Mutating an antibody Fv against a YlxR domain-containing protein

The surface that this antibody covers is a strand and the exposed loop that follows it, together with one face of a helix near the target's C-terminus. The target is a YlxR domain-containing protein from Nitratifractor, and the sequence shown may be just one domain of it. All structures and binding outcomes here come from computer models, and none has been measured.

Target sequence: MPVKKYPIRMCIACRNREPQHTLIRIQFESGQVMPYRGFGRSSYICRSCSQDSKRIKQLSKRFRIQEDVLVKLLKECTTDG

Starting Fv: VH: QVQLVQSGAEVKKPGSSVKVSCKASGGSSSHHRLSWVRQAPGQGLEWMGWILPFLGTTNYAQKFQGRVIITADESSNTAYMELNSLKSEDTAVYYCAKALRYYDPSRGDYSDIGSAIWGQGTMVTVSS VL: DIVLTQTPLSLPVSLGDQASISCRSSQSLLHSDGINILHWYLQKPGQSPKLLIYKASNRFSGVPDRFSGSGSGTDFTLKISRVEAEDLGVYFCSQDVKVNSVTFGAGTKLELK

Computed backbone of the complex, before any changes:
């Protein structure tokens, strides 16, 4: 099997571009944020933004969820197993 | 191994409500979808809705919109399905089912299987 | 809602027979990523459903290789190369292409002649 290339994607918080595999991948369904289910359109958040309290505050308002819930979502999406 | 254990059978009168519980054990993750599906005697499967327990996000089948409430208590790994305004047609076995995530090497990321592990079912009988 | 139509509704067999079950969808289940979001379950008498095949052709953990799934788009097939007594029961196809619209086929009962 050939080694798969990772396309470059933009973090929706800071707009920096990184290879897809270095980003936290999430999905919106009916305006609700959830972990990426493995297909369909997704959004990306870089690791540094996921650890930045100012970015977390901005994202939590944008996603309409509590900051502690967002932190938990992003942590679980990077450590899932 | 993930296991889902549901509350016991219930007998209800028309017009009342029922609340069925589903407790996950065996290393289950609260960020996986948990679905409720029912099966009337001798009939097929009917999806009612799902919840993402850690977010509280729900989606309901149109048929049950307004009658079903799905909730979760993340601290106890327990989800609940409440069905209101019961009718005799609601007599069924009610199942919870949980998604599993797996690594997909062809995509280089995780994916899920929406109803991979099922509870034992809870018989709800609605009779006058 | 996406309607899944299974045929046949009843499939009498002898042990050792090959069995084939069809599931037809009212809308394509093929996602733009090339993935068919169609799953197969077996419900043995008195038991809850158990996952057999996910995403059209992938066998779930512990499922014997005599089970195979195929198809794409709107037409899907589950095959059992040699039916065993433990395979008897009702088979359901299911789709969850959109998270807010999960549907099941009516079922196919695999039973002894």
């Amino acid at each position: 099997m050939p080694v798969k290339k990772y396309p470059i994607r933009m973090c929706i918080a800071c707009r920096n571009r990184e290879p897809q595999h270095t980003l936290i991948r999430i999905q919106f369904e009916s305006g609700q944020v959830m972990p990426y289910r493995g297909f369909g359109r997704s959004s990306y958040i870089c690791r540094s933004c996921s650890q930045d309290s100012k970015r977390i505050k901005q994202l939590s308002k944008r996603f309409r969820i509590q900051e502690d819930v967002l932190v938990k979502l992003l942590k679980e999406c990077t450590t899932d197993g | 191994q993930v296991q889902l254990v549901q509350s016991g059978a219930e007998v209800k009168k028309p017009g009342s409500s029922v609340k069925v519980s589903c407790k996950a054990s065996g290393g289950s993750s609260s960020h996986h979808r948990l679905s409720w599906v029912r099966q009337a005697p001798g009939q097929g499967l009917e999806w009612m809705g799902w919840i993402l327990p850690f977010l509280g996000t729900t989606n309901y089948a149109q048929k049950f919109q307004g009658r079903v409430i799905i909730t979760a208590d993340e601290s106890s790994n327990t989800a609940y399905m409440e069905l209101n305004s019961l009718k005799s047609e609601d007599t069924a076995v009610y199942y919870c089912a949980k998604a599993l995530r797996y690594y997909d090497p062809s995509r280089g990321d995780y994916s899920d299987i929406g109803s991979a592990i099922w509870g034992q079912g809870t018989m709800v009988t609605v009779s006058s | 809602d996406i309607v899944l139509t299974q045929t046949p509704l009843s499939l009498p067999v002898s042990l050792g027979d090959q069995a084939s079950i069809s599931c037809r969808s009212s809308q394509s289940l093929l996602h733009s990523d090339g993935i068919n979001i169609l799953h197969w379950y077996l419900q043995k008498p008195g038991q809850s459903p158990k996952l057999l095949i996910y995403k059209a052709s992938n066998r779930f953990s512990g499922v014997p290789d005599r089970f195979s799934g195929s198809g794409s788009g709107t037409d899907f097939t589950l095959k059992i190369s040699r039916v065993e007594a433990e395979d008897l029961g009702v088979y359901f196809c299911s789709q969850d292409v959109k998270v807010n619209s999960v549907t099941f086929g009516a079922g196919t009962k695999l039973e002894l002649k």

Heavy-chain and light-chain residues carry the prefixes H: and L:, and target residues have no prefix. Numbering is sequential along each chain and follows no antibody scheme.

At the start, CDR-H2 lies against Gln32 and Met34 in the strand, Pro35 just beyond it, and Val69, Lys72 and Leu73 in the helix. CDR-H3 and CDR-L3 meet around Arg37 in the loop, while CDR-L1 covers Phe39 and Gly40. Each mutant is compared with the parent sequence, the best design up to that point.

1. L:V97A is predicted to improve binding and becomes the parent sequence. In CDR-L3, the backbone of L:Val97 hydrogen-bonds to Arg37, whereas the alanine only grazes Arg37 and Phe39. Elsewhere, H:Leu100 settles against Gly81, and H:Arg101 gains hydrogen bonds to the backbone of Cys77 and Gly81. The local contacts do not explain the gain, though a smaller side chain may let the Fv sit more comfortably.

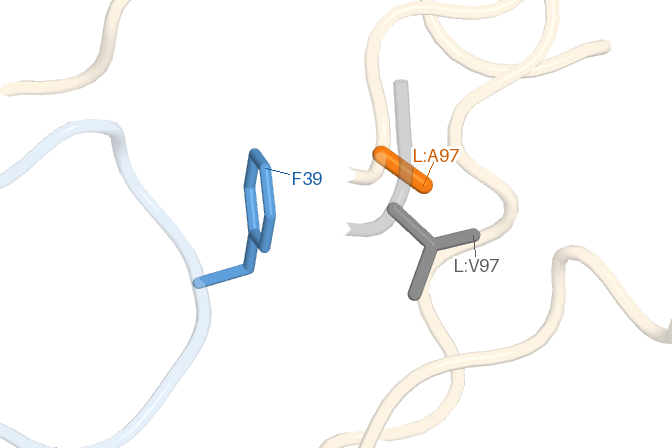
L:V97A beside Phe39, with the old side chain in gray, the new one in orange and target residues in blue. Throughout, dashed lines are the polar contacts of just the one model drawn; a bond that most other predictions lack is treated as absent in the text.

2. The pair H:Y110T and L:K55S is predicted to bind worse. H:Tyr110 in CDR-H3 lies against Thr78 and Asp80 and hydrogen-bonds to the Thr78 backbone. Threonine loses these contacts, serine gives up the faint touch of L:Lys55 on Arg37 and Gly38, and the pose shifts. Losing the long aromatic side chain is a plausible cause, but the two mutations cannot be separated. The parent sequence stays.

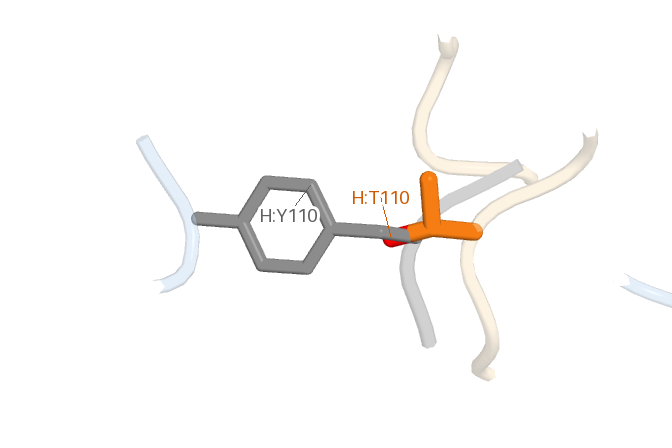
H:Y110T, with the old binder laid onto the new pose and no target residue near enough to draw.

3. H:S106Q leaves predicted binding about the same and is not kept. Serine and glutamine both just brush Lys4 and Tyr6, so this CDR-H3 position seems too peripheral for a longer polar side chain to matter.

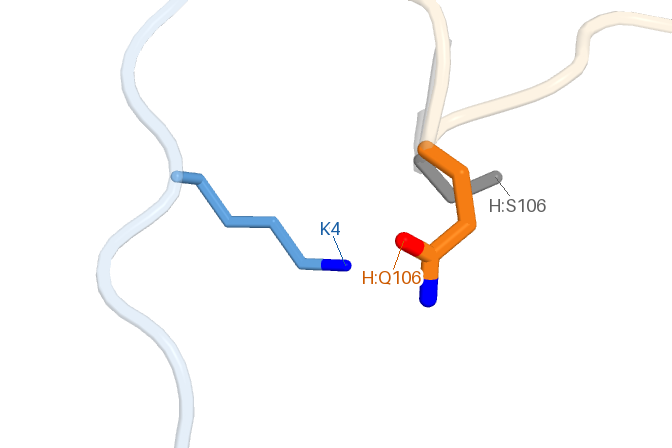
H:S106Q and the target's Lys4.

4. With L:A97L, the Fv is expected to be a weaker binder, so alanine remains. Leucine restores the backbone hydrogen bond to Arg37, and L:Asp33 picks up Phe39 and Gly40, but the contacts of H:Leu100 and H:Arg101 with the target's C-terminal end disappear. Alanine now outperforms both valine and leucine, which suggests that bulk is unwelcome here.

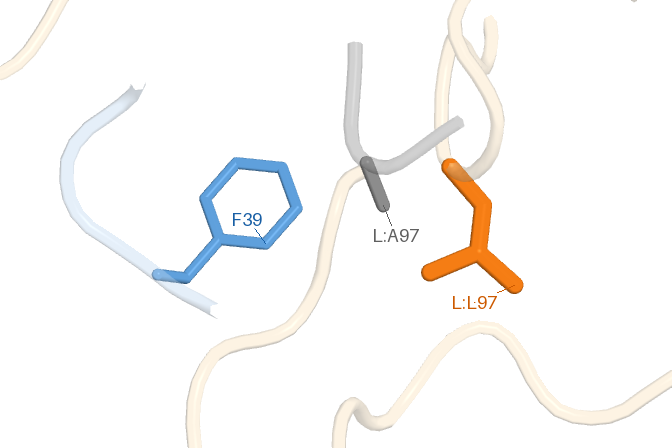
L:A97L and the target's Phe39.

5. Combining H:R107D with L:D96Y is predicted to weaken binding greatly, and the mutant is dropped. In the parent sequence, H:Arg107 hydrogen-bonds to Gln20, Tyr36 and the Gly38 backbone, despite the like charge of nearby Arg25. L:Asp96 forms a salt bridge and a backbone hydrogen bond with Arg37. The mutant cannot be placed reliably on the target, so its contacts are unknown. Either the charge reversal or the loss of a partner for Arg37 could be responsible.

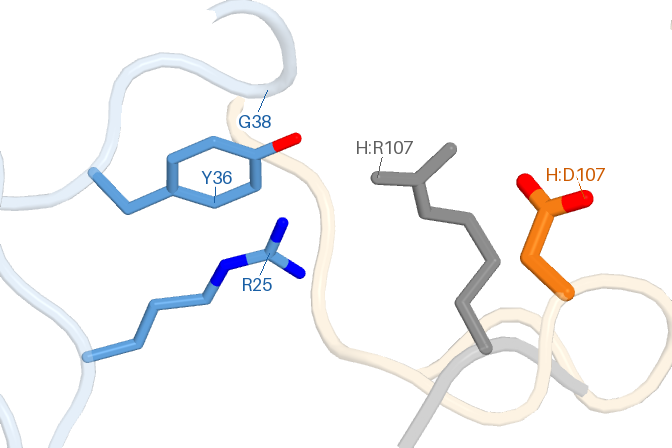
H:R107D with the target's Arg25, Tyr36 and Gly38.

6. H:R101A is predicted to impair binding and is set aside. This CDR-H3 arginine hydrogen-bonds to the backbone of Tyr36, Cys77 and Gly81, linking the loop to the C-terminal end. Alanine holds no lasting contact. Arginine's length and hydrogen-bond donors suit exposed backbone carbonyls, and new contacts from L:Val99 to Glu29 and Arg37 apparently cannot compensate.

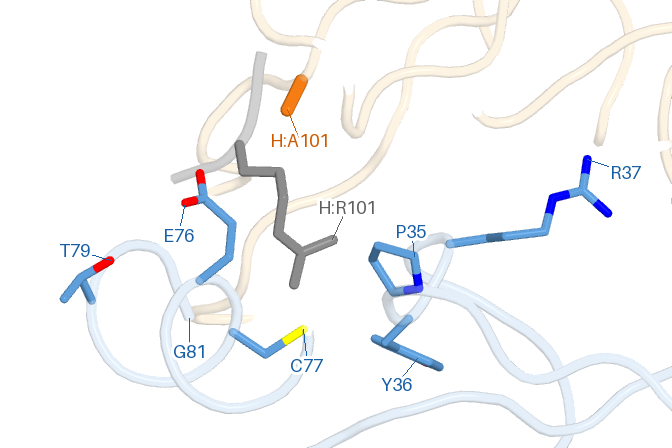
H:R101A with the target's Pro35, Tyr36, Arg37, Glu76, Cys77, Thr79 and Gly81.

7. The mutant carrying H:F54K and L:S32Y is predicted to bind worse, leaving the parent sequence in place. H:Phe54 in CDR-H2 rests on the nonpolar Pro35 and Leu73, while lysine lies against Glu76 instead. In CDR-L1, tyrosine improves on serine's light touch by packing against Gly40 and hydrogen-bonding to the Arg41 backbone. The pose also shifts. Lost hydrophobic packing may outweigh the tyrosine's gains, though neither mutation is tested alone.

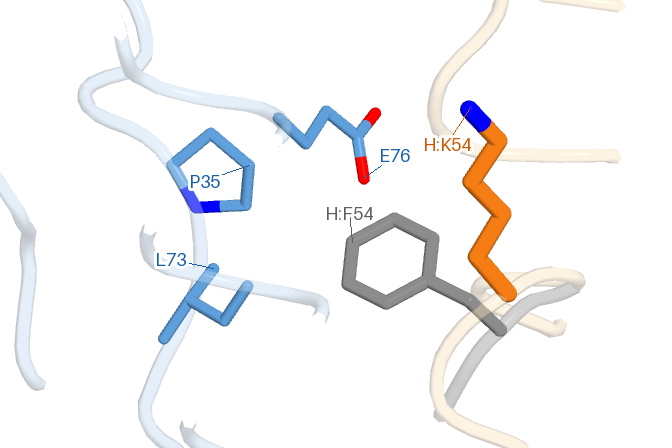
H:F54K with the target's Pro35, Leu73 and Glu76.

8. Together, H:H31N and H:R33F are predicted to strengthen binding, and both enter the parent sequence. Asparagine keeps the histidine's hydrogen bond and packing with Glu76. The more visible change in CDR-H1 is that H:Arg33, a positive charge close to Arg37, gives way to a ring that packs against Met34 and Arg37. CDR-H2 also gains contacts with Gln32, Pro35 and Leu73, while some CDR-H3 contacts with the C-terminal end go. Trading repulsion for packing is a reasonable explanation, but the credit belongs to the pair.

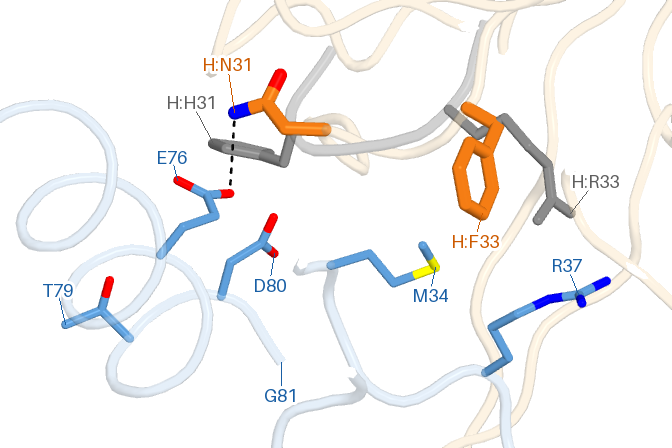
H:H31N and H:R33F with the target's Met34, Arg37, Glu76, Thr79, Asp80 and Gly81.

9. H:L55D is expected to make a much weaker binder and is discarded. The leucine sits on the helix against Val69, Lys72 and Leu73, and with aspartate the model finds no trustworthy pose. Although Lys72 might look like a partner for an acid, this patch is largely nonpolar, and burying a carboxylate there is probably costly.

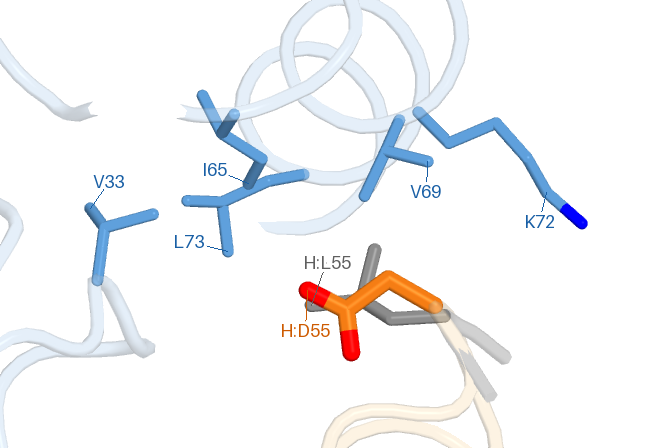
H:L55D laid onto the earlier design's pose, with the target's Val33, Ile65, Val69, Lys72 and Leu73.

10. Predicted binding hardly changes with H:S30G, which is not carried forward. Neither serine nor glycine keeps any contact with the target from this CDR-H1 position. The salt bridges from H:Asp112 and L:Asp96 to Arg37 drop out of the model, as does the packing of H:Phe33 against it, so individual contacts can vanish without a matching change in outcome.

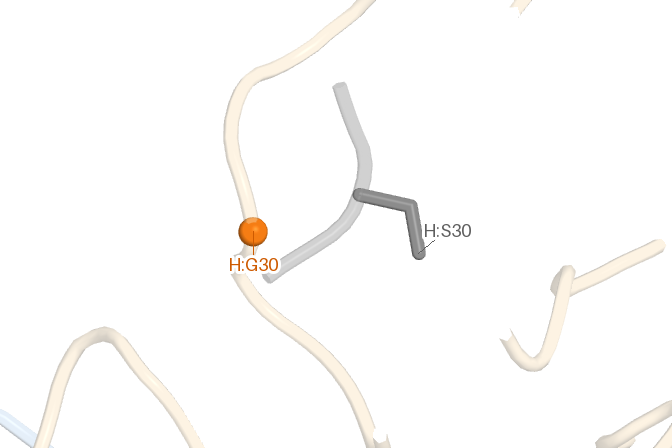
H:S30G, with the old binder laid onto the new pose and no target residue within drawing range.

11. H:N59S with H:S111T is predicted to bind about as well as the parent sequence, which is retained. H:Asn59 hydrogen-bonds to Gln32 and H:Ser111 to the Arg37 backbone, while their replacements make only glancing contact. These hydrogen bonds appear dispensable, perhaps because water can satisfy the same groups.

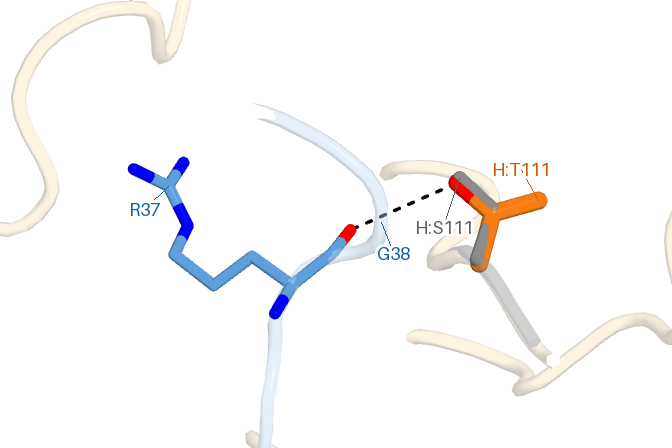
H:S111T with the target's Arg37 and Gly38.

12. The pairing of H:N31R and L:N100W is predicted to impair binding severely and is not adopted. Arginine still lies against Glu76, but its hydrogen bond goes to the backbone and no salt bridge appears. Tryptophan in CDR-L3 extends the asparagine's packing on Ser30 to Glu29. Meanwhile, H:Phe33 loses Met34, and hydrogen bonds from H:Ser111 to Arg37 and from L:Val99 to Glu29 break. One or both bulky residues may disturb the fit, but the contacts do not readily explain so large a drop.

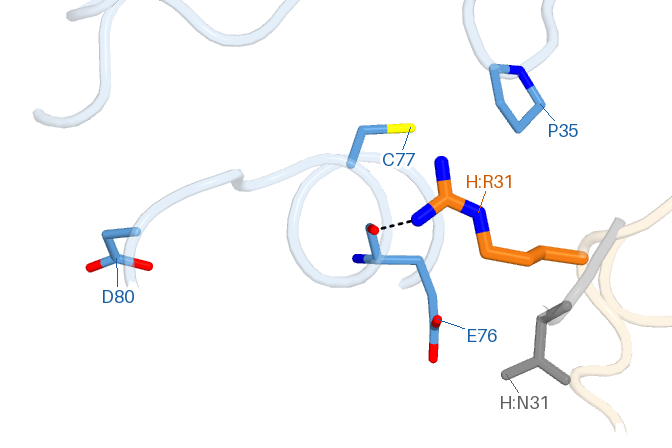
H:N31R with the target's Pro35, Glu76, Cys77 and Asp80.

13. H:D112E is predicted to bind better and becomes the parent sequence. Aspartate and glutamate engage Arg37 alike from CDR-H3, through packing, a salt bridge and a backbone-to-backbone hydrogen bond. Elsewhere, H:Leu52 loses Pro35 and H:Ser111 loses its hydrogen bond to Arg37. The contacts thus leave the gain unexplained, although the extra methylene may allow a less strained salt bridge.

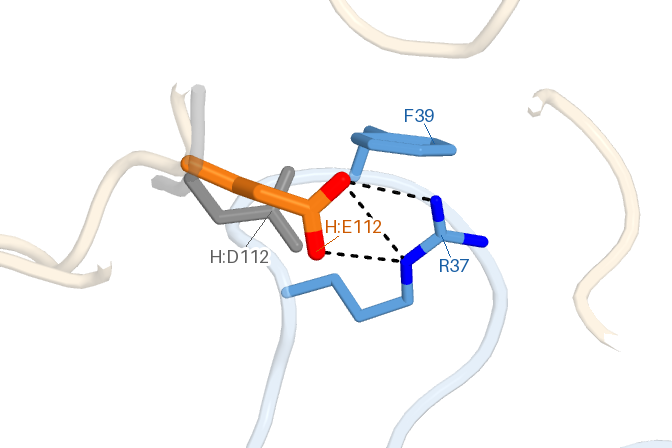
H:D112E with the target's Arg37 and Phe39.

14. Made in this newer parent sequence, H:R101A is predicted to weaken binding sharply, and the arginine stays. Here it packs against Pro35 and hydrogen-bonds to the Tyr36 backbone. Alanine again makes no stable contact, and the backbone hydrogen bond that L:Ala97 now makes to Arg37 goes too. The Tyr36 bond is lost in both tests of this mutation, suggesting that it is central to the arginine's role.

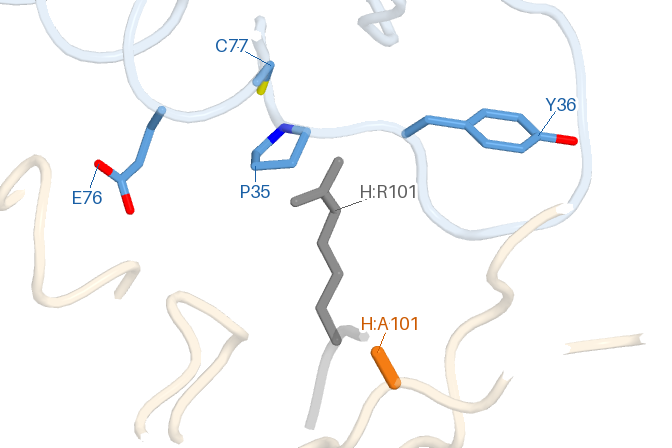
H:R101A with the target's Pro35, Tyr36, Glu76 and Cys77.

15. The double mutant H:L55P and H:R101H is expected to be a far weaker binder and is not kept. Proline retains only Val69 from the leucine's patch on the helix. Histidine packs against Arg37, giving up Pro35 and the Tyr36 hydrogen bond. H:Phe54 also leaves Pro35 and Glu76, and the framework residue H:Glu74 comes near the like charge of Glu76. Both positions have proved sensitive on their own, so both mutations may contribute.

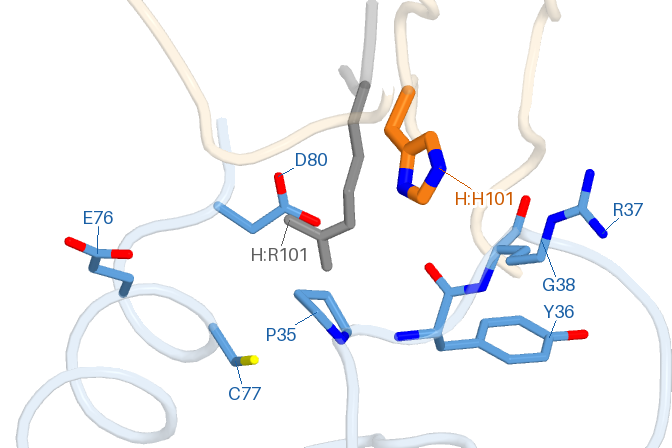
H:R101H with the target's Pro35, Tyr36, Arg37, Gly38, Glu76, Cys77 and Asp80.

16. H:Y103R makes no appreciable difference to predicted binding, and the parent sequence stands. Neither side chain keeps hold of the target, which probably explains why this CDR-H3 position tolerates a new charge.

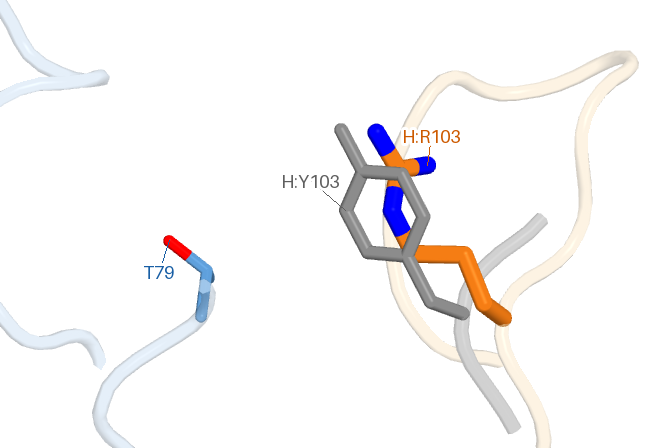
H:Y103R and the target's Thr79.

The best design overall is mutant 13, which carries L:V97A, H:H31N, H:R33F and H:D112E. It is predicted to bind far better than the starting Fv, and its interface is modelled with confidence.

Final Fv: VH: QVQLVQSGAEVKKPGSSVKVSCKASGGSSSNHFLSWVRQAPGQGLEWMGWILPFLGTTNYAQKFQGRVIITADESSNTAYMELNSLKSEDTAVYYCAKALRYYDPSRGDYSEIGSAIWGQGTMVTVSS VL: DIVLTQTPLSLPVSLGDQASISCRSSQSLLHSDGINILHWYLQKPGQSPKLLIYKASNRFSGVPDRFSGSGSGTDFTLKISRVEAEDLGVYFCSQDAKVNSVTFGAGTKLELK

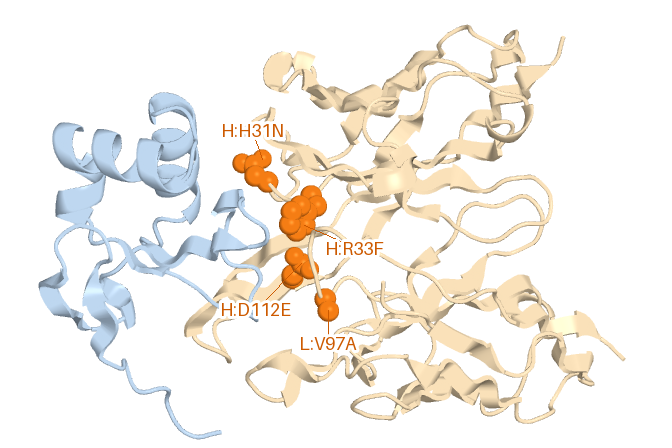
The whole final complex, with the target in pale blue, the binder in pale orange and side chains that differ from the start as orange spheres.

Against this target, the predictions favor a binder that surrounds Arg37 with acidic and nonpolar side chains. H:Glu112 and L:Asp96 supply the salt bridges, with glutamate preferred to aspartate at H:112. H:Phe33 covers Met34 and Arg37, supported by a result it shares with H:Asn31, the polar partner of Glu76. Close by, L:97 does best with a small side chain.

The predictions also favor arginine at H:101 to reach the Tyr36 backbone, and hydrophobic side chains on the patch formed by Pro35, Val69 and Leu73. The evidence is direct for H:Leu55 and comes from a paired mutation for H:Phe54. H:Arg107 and H:Tyr110 seem worth keeping, though they too are tested only in pairs, while H:30, H:103 and H:106 tolerate the replacements tried.

The changes to avoid are a charge on the nonpolar patch, a shorter residue at H:101, added bulk at L:97 or at H:31 and L:100 together and, more tentatively, a positive charge facing Arg37 or the loss of its acidic partners.